# Side-chain substitutions in a minibinder against a Streptomyces serine protease

The site on this Streptomyces serine protease posed a mixed chemical problem. It was built largely of loops, with aromatic and aliphatic side chains lying among hydroxyls and backbone groups, so a helical binder had to cover greasy surface without stranding polar atoms. All structures and binding changes described here came from computation, and none was observed experimentally.

Target sequence, possibly one domain of the protein: MLSHEDALAEARAFLDRTLTDGQYTIVLQPELTKEHAVAWAVRFDSQEHLDTGDMTRAPFTRVVIVPKDGAEPPYFPPSHLSVAELNARLAGPAGSAGPAPVASGT

Starting binder, 71 residues: SKEEEEFSRLYRKLERLWIIALRGEKGKFFKILEELEEIKEEAKGMSDKNKHILFKKIEEIMRAIEKKLSQ

Backbone model:
């Protein structure tokens, strides 16, 4: 599963290949990045927005979801989901029991 | 306020359209352009600050579409 550092690297790579028109200087915000059961919610912003407070210089979305599974690519959260709906998806199907099928029931 | 609630609603619609444009889903581009025109009309009565933000973000989406069409 991807570590915090791995998630930051994956988010950087995704942002570099997705936001290609050069209008944003992307700054990852590791201190604001949150771990969920099945994914990292990697926070980022543009240096231009951080410097000026000008919303026209901010990316629309400032979060990248990086699945811990590493086999699935990072993505922007669907914009129609509430925070609660997103968090429920990131809690995983067995968040209290863990992902592994262990005979002990954990 | 009512204007800030409407601004937030329109901004989220723009975000959704932006994500679709960045994915390069070209079959949806005509619909996106129609929705952008509707949003422009809905924003006309807003404060200059909010209108400026929405129009600049609309321009960003149009540039993303133009870039995808040129690929």
């Amino acid at each position: 599963m991807l570590s915090h550092e791995d998630a930051l690297a994956e988010a950087r790579a995704f942002l570099d290949r997705t936001l290609t028109d050069g209008q944003y200087t992307i700054v990852l915000q590791p201190e604001l990045t949150k771990e969920h059961a099945v994914a990292w919610a990697v926070r980022f912003d543009s240096q231009e927005h951080l410097d000026t407070g000008d919303m026209t210089r901010a990316p629309f979305t400032r979060v990248v979801i990086v699945p811990k599974d590493g086999a699935e690519p990072p993505y922007f959260p669907p914009s129609h989901l509430s925070v609660a709906e997103l968090n429920a998806r990131l809690a995983g199907p067995a968040g209290s029991a863990g992902p592994a099928p262990v005979a002990s029931g954990t | 306020s009512k204007e800030e609630e409407e601004f937030s609603r329109l901004y989220r619609k723009l975000e959704r359209l932006w994500i679709i444009a960045l994915r390069g889903e070209k079959g949806k581009f005509f619909k996106i352009l129609e929705e952008l025109e509707e949003i422009k009309e809905e924003a006309k009565g807003m404060s200059d600050k909010n209108k400026h933000i929405l129009f600049k973000k609309i321009e960003e989406i149009m540039r993303a579409i133009e870039k995808k069409l040129s690929q």

The binder met the target with helices 1 and 3. Each variant was made from, and compared with, the reference, meaning the best design up to that point.

## I53N

The I53N variant was predicted to bind far more weakly than the reference. Binder I53, in helix 3, had packed against target M55 and T56, whereas the variant could not be placed reliably. A polar amide was probably a poor cover for the methionine.

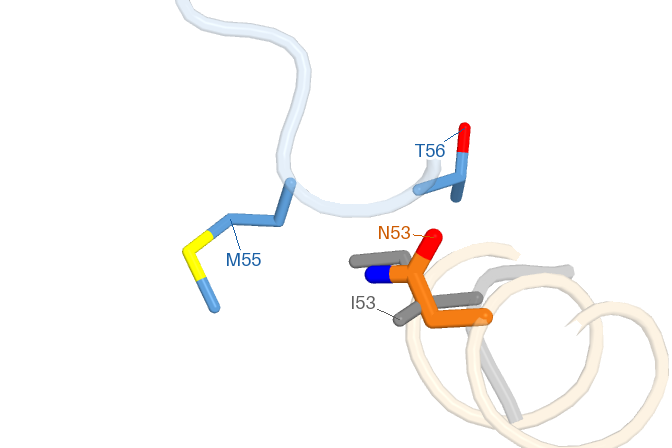
I53N beside target M55 and T56, with the old side chain gray, the new one orange and target residues blue. In every panel, a dashed line is a polar contact in that particular model; only those that persist from model to model count as bonds in the text.

## L14I

With L14I in place, the modelled binder engaged the target far worse. L14, in helix 1, had rested on target F60, and no dependable complex emerged with isoleucine. Both residues are equally greasy, so shape in these surroundings may have mattered.

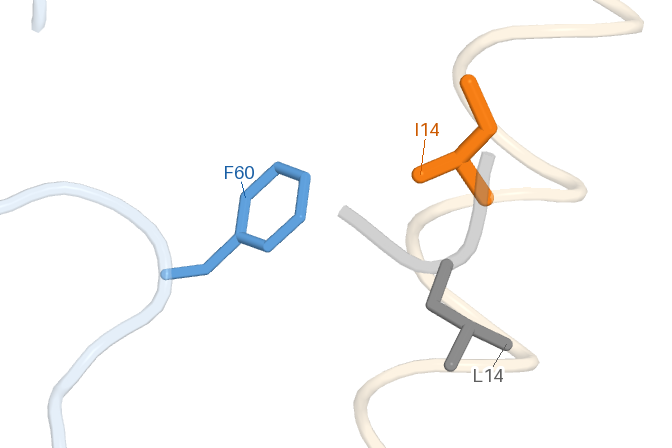
L14I with target F60.

## W18Y

Introduced into helix 1, W18Y was a large predicted setback. The tryptophan had spanned target L19, F60 and F76, and the variant's binding mode was uncertain. Tyrosine's smaller ring presumably could not cover the same patch.

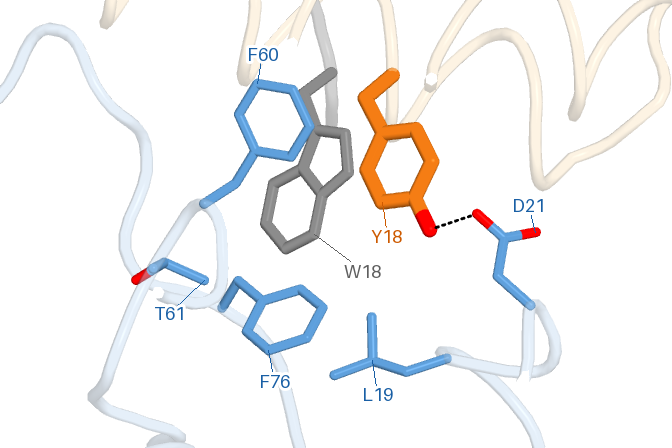
W18Y among target L19, D21, F60, T61 and F76.

## L14A+W18H+L22M

L14A+W18H+L22M gave a severely compromised computed affinity. Besides the contacts of L14 and W18, helix 1 had touched target T18 through L22. No trustworthy arrangement was found. Alanine and histidine both offer less nonpolar surface, but no single substitution could be blamed.

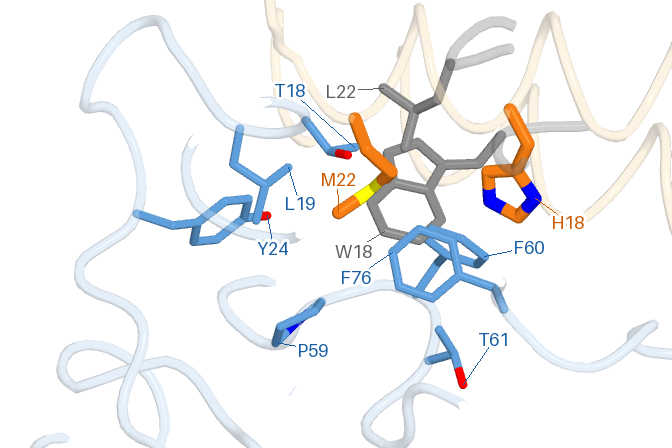
W18H and L22M with target T18, L19, Y24, P59, F60, T61 and F76.

## R12N+L14M+I53Q

In the R12N+L14M+I53Q variant, the binder's predicted hold was weaker, and its placement was unresolved. R12, in helix 1, had only grazed target S79, while L14 and I53 had packed on target F60 and M55/T56, respectively. Another amide at position 53 echoed I53N, though its share of the loss was unknown.

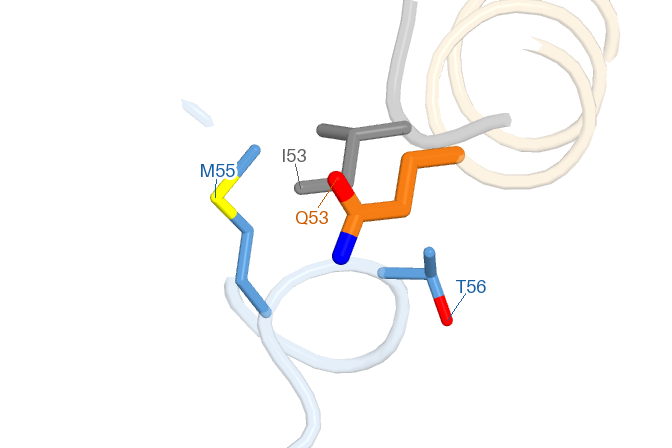
I53Q beside target M55 and T56.

## E15I

E15I strengthened predicted binding and became part of the reference. In helix 1, E15 had lain against target F60 and S79 and hydrogen-bonded to target T61. Isoleucine kept the packing and gave up the bond. Binder W18 now reached T61 and binder E60 reached F60, while binder Y11 left F60. A hydrocarbon beside that ring probably cost less to bury than a carboxylate.

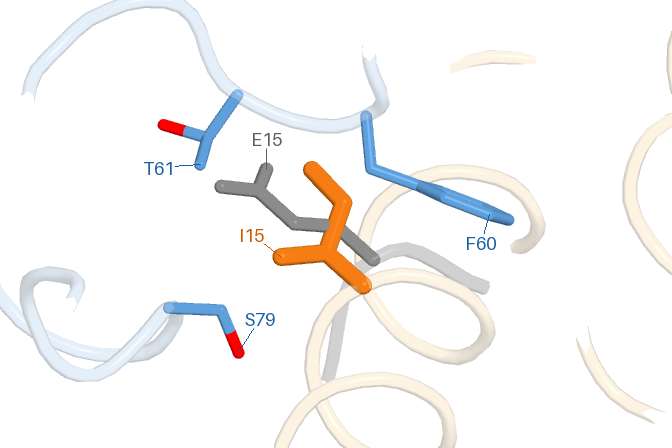
E15I with target F60, T61 and S79.

## R16I

The R16I variant was expected to bind much more weakly than the reference. R16, in helix 1, had merely brushed target S79, so its contacts did not explain why the model failed to settle on a complex. This position may prefer a polar group.

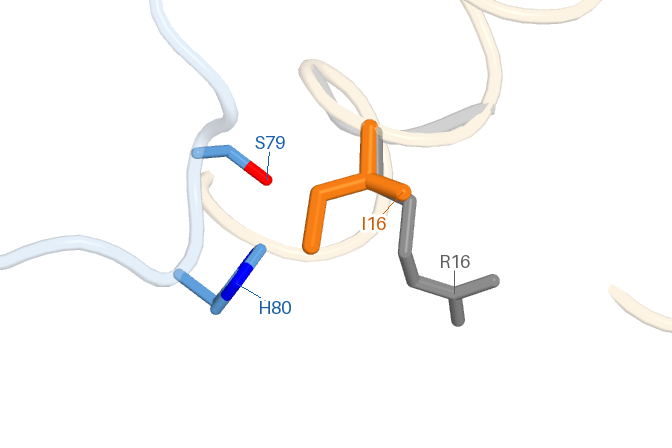
R16I laid onto the earlier design's pose, near target S79 and H80.

## F7Y

With F7Y in place, the target was engaged about as well as before in the model, and F7 was retained. This helix 1 residue had packed on target M55, whereas tyrosine made no lasting contact. Binder Y11 also lost M55, and binder E60 stopped packing on target Q23. These contacts were apparently dispensable.

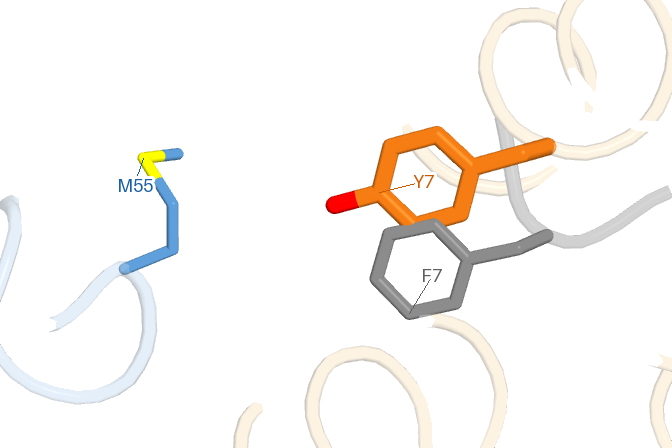
F7Y near target M55.

## I19M

Introduced into helix 1, I19M was a predicted improvement and was carried forward. Both side chains packed on target F76, and flexible, polarizable methionine may have fitted the ring better. The gain came even though binder E60 lost its packing on target Q23 and sat close to the like charge of target D21.

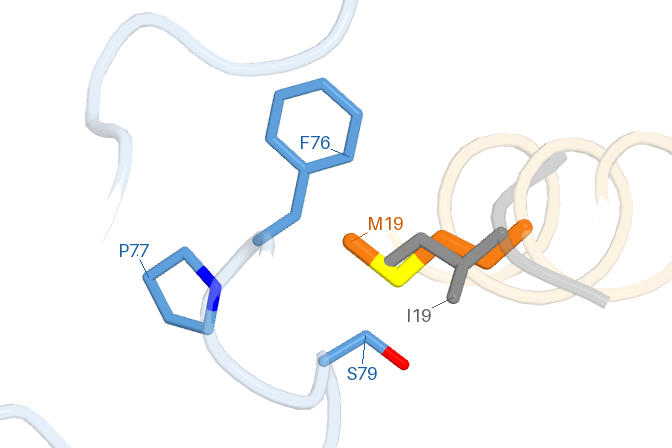
I19M with target F76, P77 and S79.

## L14I with I15 and M19 present

L14I gave a sharply reduced computed affinity on this background. L14 now made only glancing contact with target F60, yet the isoleucine variant had no credible docking. So faint a contact could hardly explain the loss; branching close to the helix backbone might have contributed.

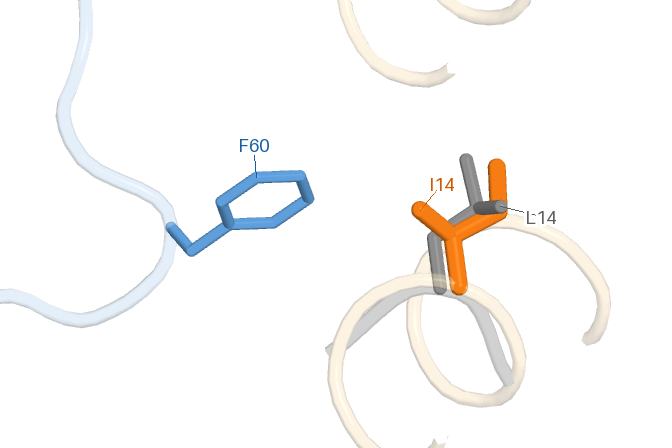
L14I laid onto the earlier design's pose, beside target F60.

## W18Y with I15 and M19 present

In this W18Y variant, the modelled hold was far weaker. Tryptophan had touched target L19, F60, T61 and F76, but tyrosine kept only F60. New packing by binder L14 on F60, M19 on T61 and K67 on target T20 did not compensate, suggesting that the indole's breadth mattered.

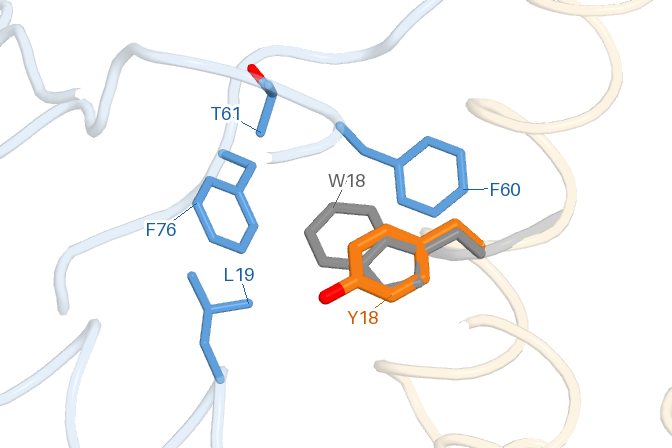
W18Y among target L19, F60, T61 and F76.

## L14I+R16T+E34K

L14I+R16T+E34K strengthened predicted binding, and all three entered the reference. I14 packed on target F60, which leucine had only skimmed. T16 turned arginine's marginal contact with target S79 into a hydrogen bond and packed on target T106. Position 34, in helix 2, had no persistent target contact with either charge.

Elsewhere, binder L22 gained packing on target T18 and F76, and binder K57 on target T56. Binder E60 was no longer close to target D21, while binder R63 and K67 lost hydrogen bonds to target Q23 and the T20 backbone, respectively.

Threonine branches like isoleucine but has a hydroxyl, which might explain the contrast with R16I. Credit nevertheless belonged to the combination, and L14I, twice harmful alone, evidently depended on context.

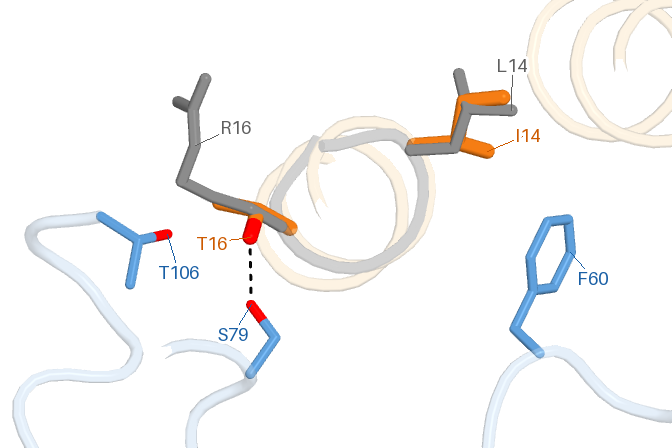
R16T and L14I with target F60, S79 and T106.

## K57R

The K57R variant was predicted to bind far more weakly. K57, in helix 3, had hydrogen-bonded to target Y24 and the A58 backbone while packing on T56 and F60. Arginine kept all this and added bonds to the target's T56 and P59 backbone. However, the binder shifted: its F7 left target M55, and its I14 and I15 left F60. Accommodating the bulkier guanidinium seemingly cost helix 1 more than the added bonds repaid.

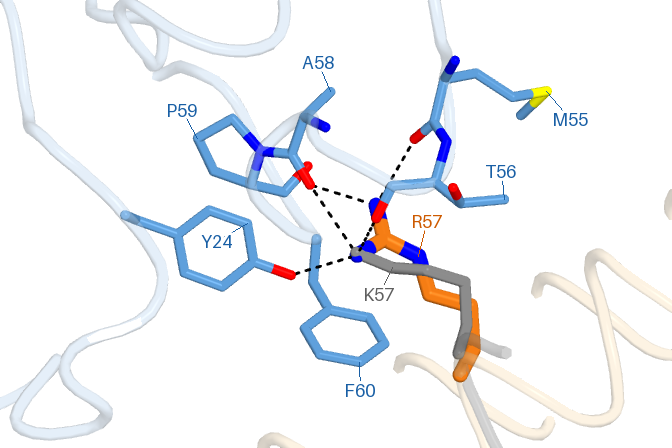
K57R with target Y24, M55, T56, A58, P59 and F60.

## I15N+L22F+I61V

With I15N+L22F+I61V in place, predicted engagement was far worse, and no clear complex formed. I15 and helix 3 residue I61 had both packed on target F60, and L22 on target T18 and F76. Thinner nonpolar cover of F60 or crowding at position 22 could have been responsible.

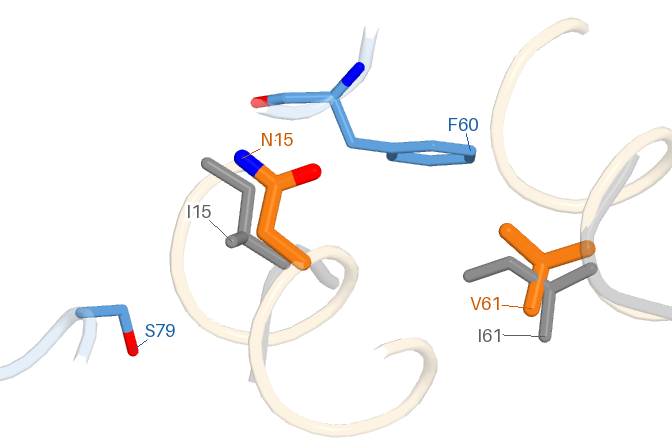
I15N and I61V laid onto the earlier design's pose, with target F60 and S79.

## I15V+L22M+K57L

I15V+L22M+K57L was a major computed setback, leaving the binder's position in doubt. Leucine could not make K57's hydrogen bonds to target Y24 and A58, valine offered less reach toward target F60 and S79, and methionine reshaped the side chain that had faced target T18 and F76. These effects were not separated.

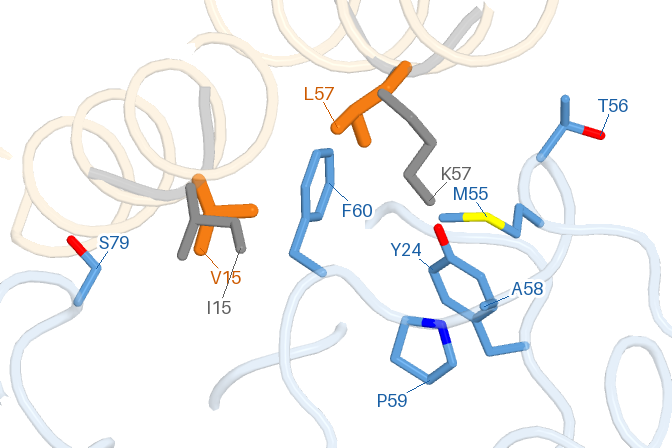
K57L and I15V laid onto the earlier design's pose, with target Y24, M55, T56, A58, P59, F60 and S79.

## W18Y with I14, T16 and K34 added

W18Y lowered the predicted affinity, though less drastically than before. Tyrosine again retained F60 while losing target L19, T61 and F76. Binder M19 picked up T61, apparently too little to replace the larger ring.

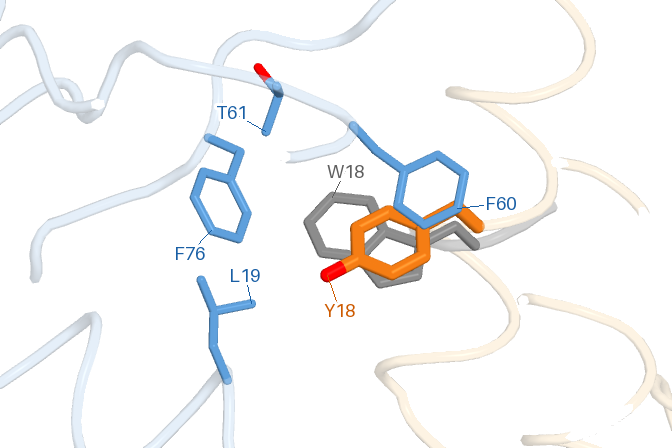
W18Y with target L19, F60, T61 and F76.

## The final design and the target's preferences

The best design carried L14I+E15I+R16T+I19M+E34K. It had a confidently modelled interface and was predicted to bind far better than the start.

Final sequence: SKEEEEFSRLYRKIITLWMIALRGEKGKFFKILKELEEIKEEAKGMSDKNKHILFKKIEEIMRAIEKKLSQ

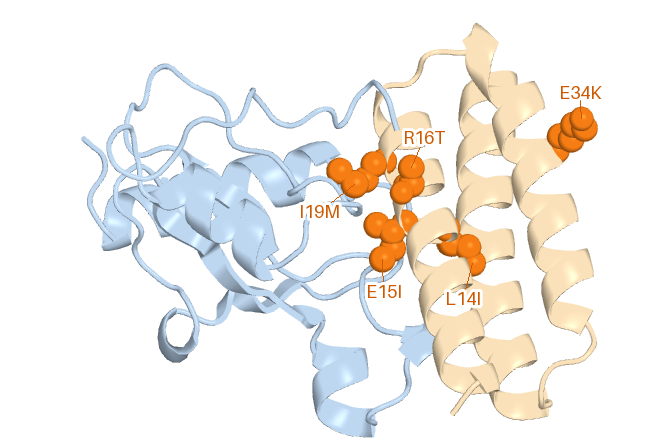
The whole final complex, with the target pale blue, the binder pale orange and side chains that differ from the start as orange spheres.

The predictions favored a broad nonpolar cover over target F60 and F76. Binder W18 bridged both rings, I14, I15 and I61 packed on F60, and M19 and L22 lay on F76. Isoleucine was preferred to glutamate at position 15, and methionine to isoleucine at 19. Position 53 favored a hydrophobic side chain against target M55 and T56, while position 7 tolerated either aromatic residue tried.

For polar contacts, the predictions favored lysine at binder position 57, bonding to target Y24 and the A58 backbone, and a small hydroxyl-bearing residue at 16 for target S79, although T16 was tested only alongside I14 and K34. They argued against a smaller ring at 18, an amide at 53, isoleucine at 16, L14I on its own, and extra hydrogen bonds at 57 gained at the expense of packing on F60.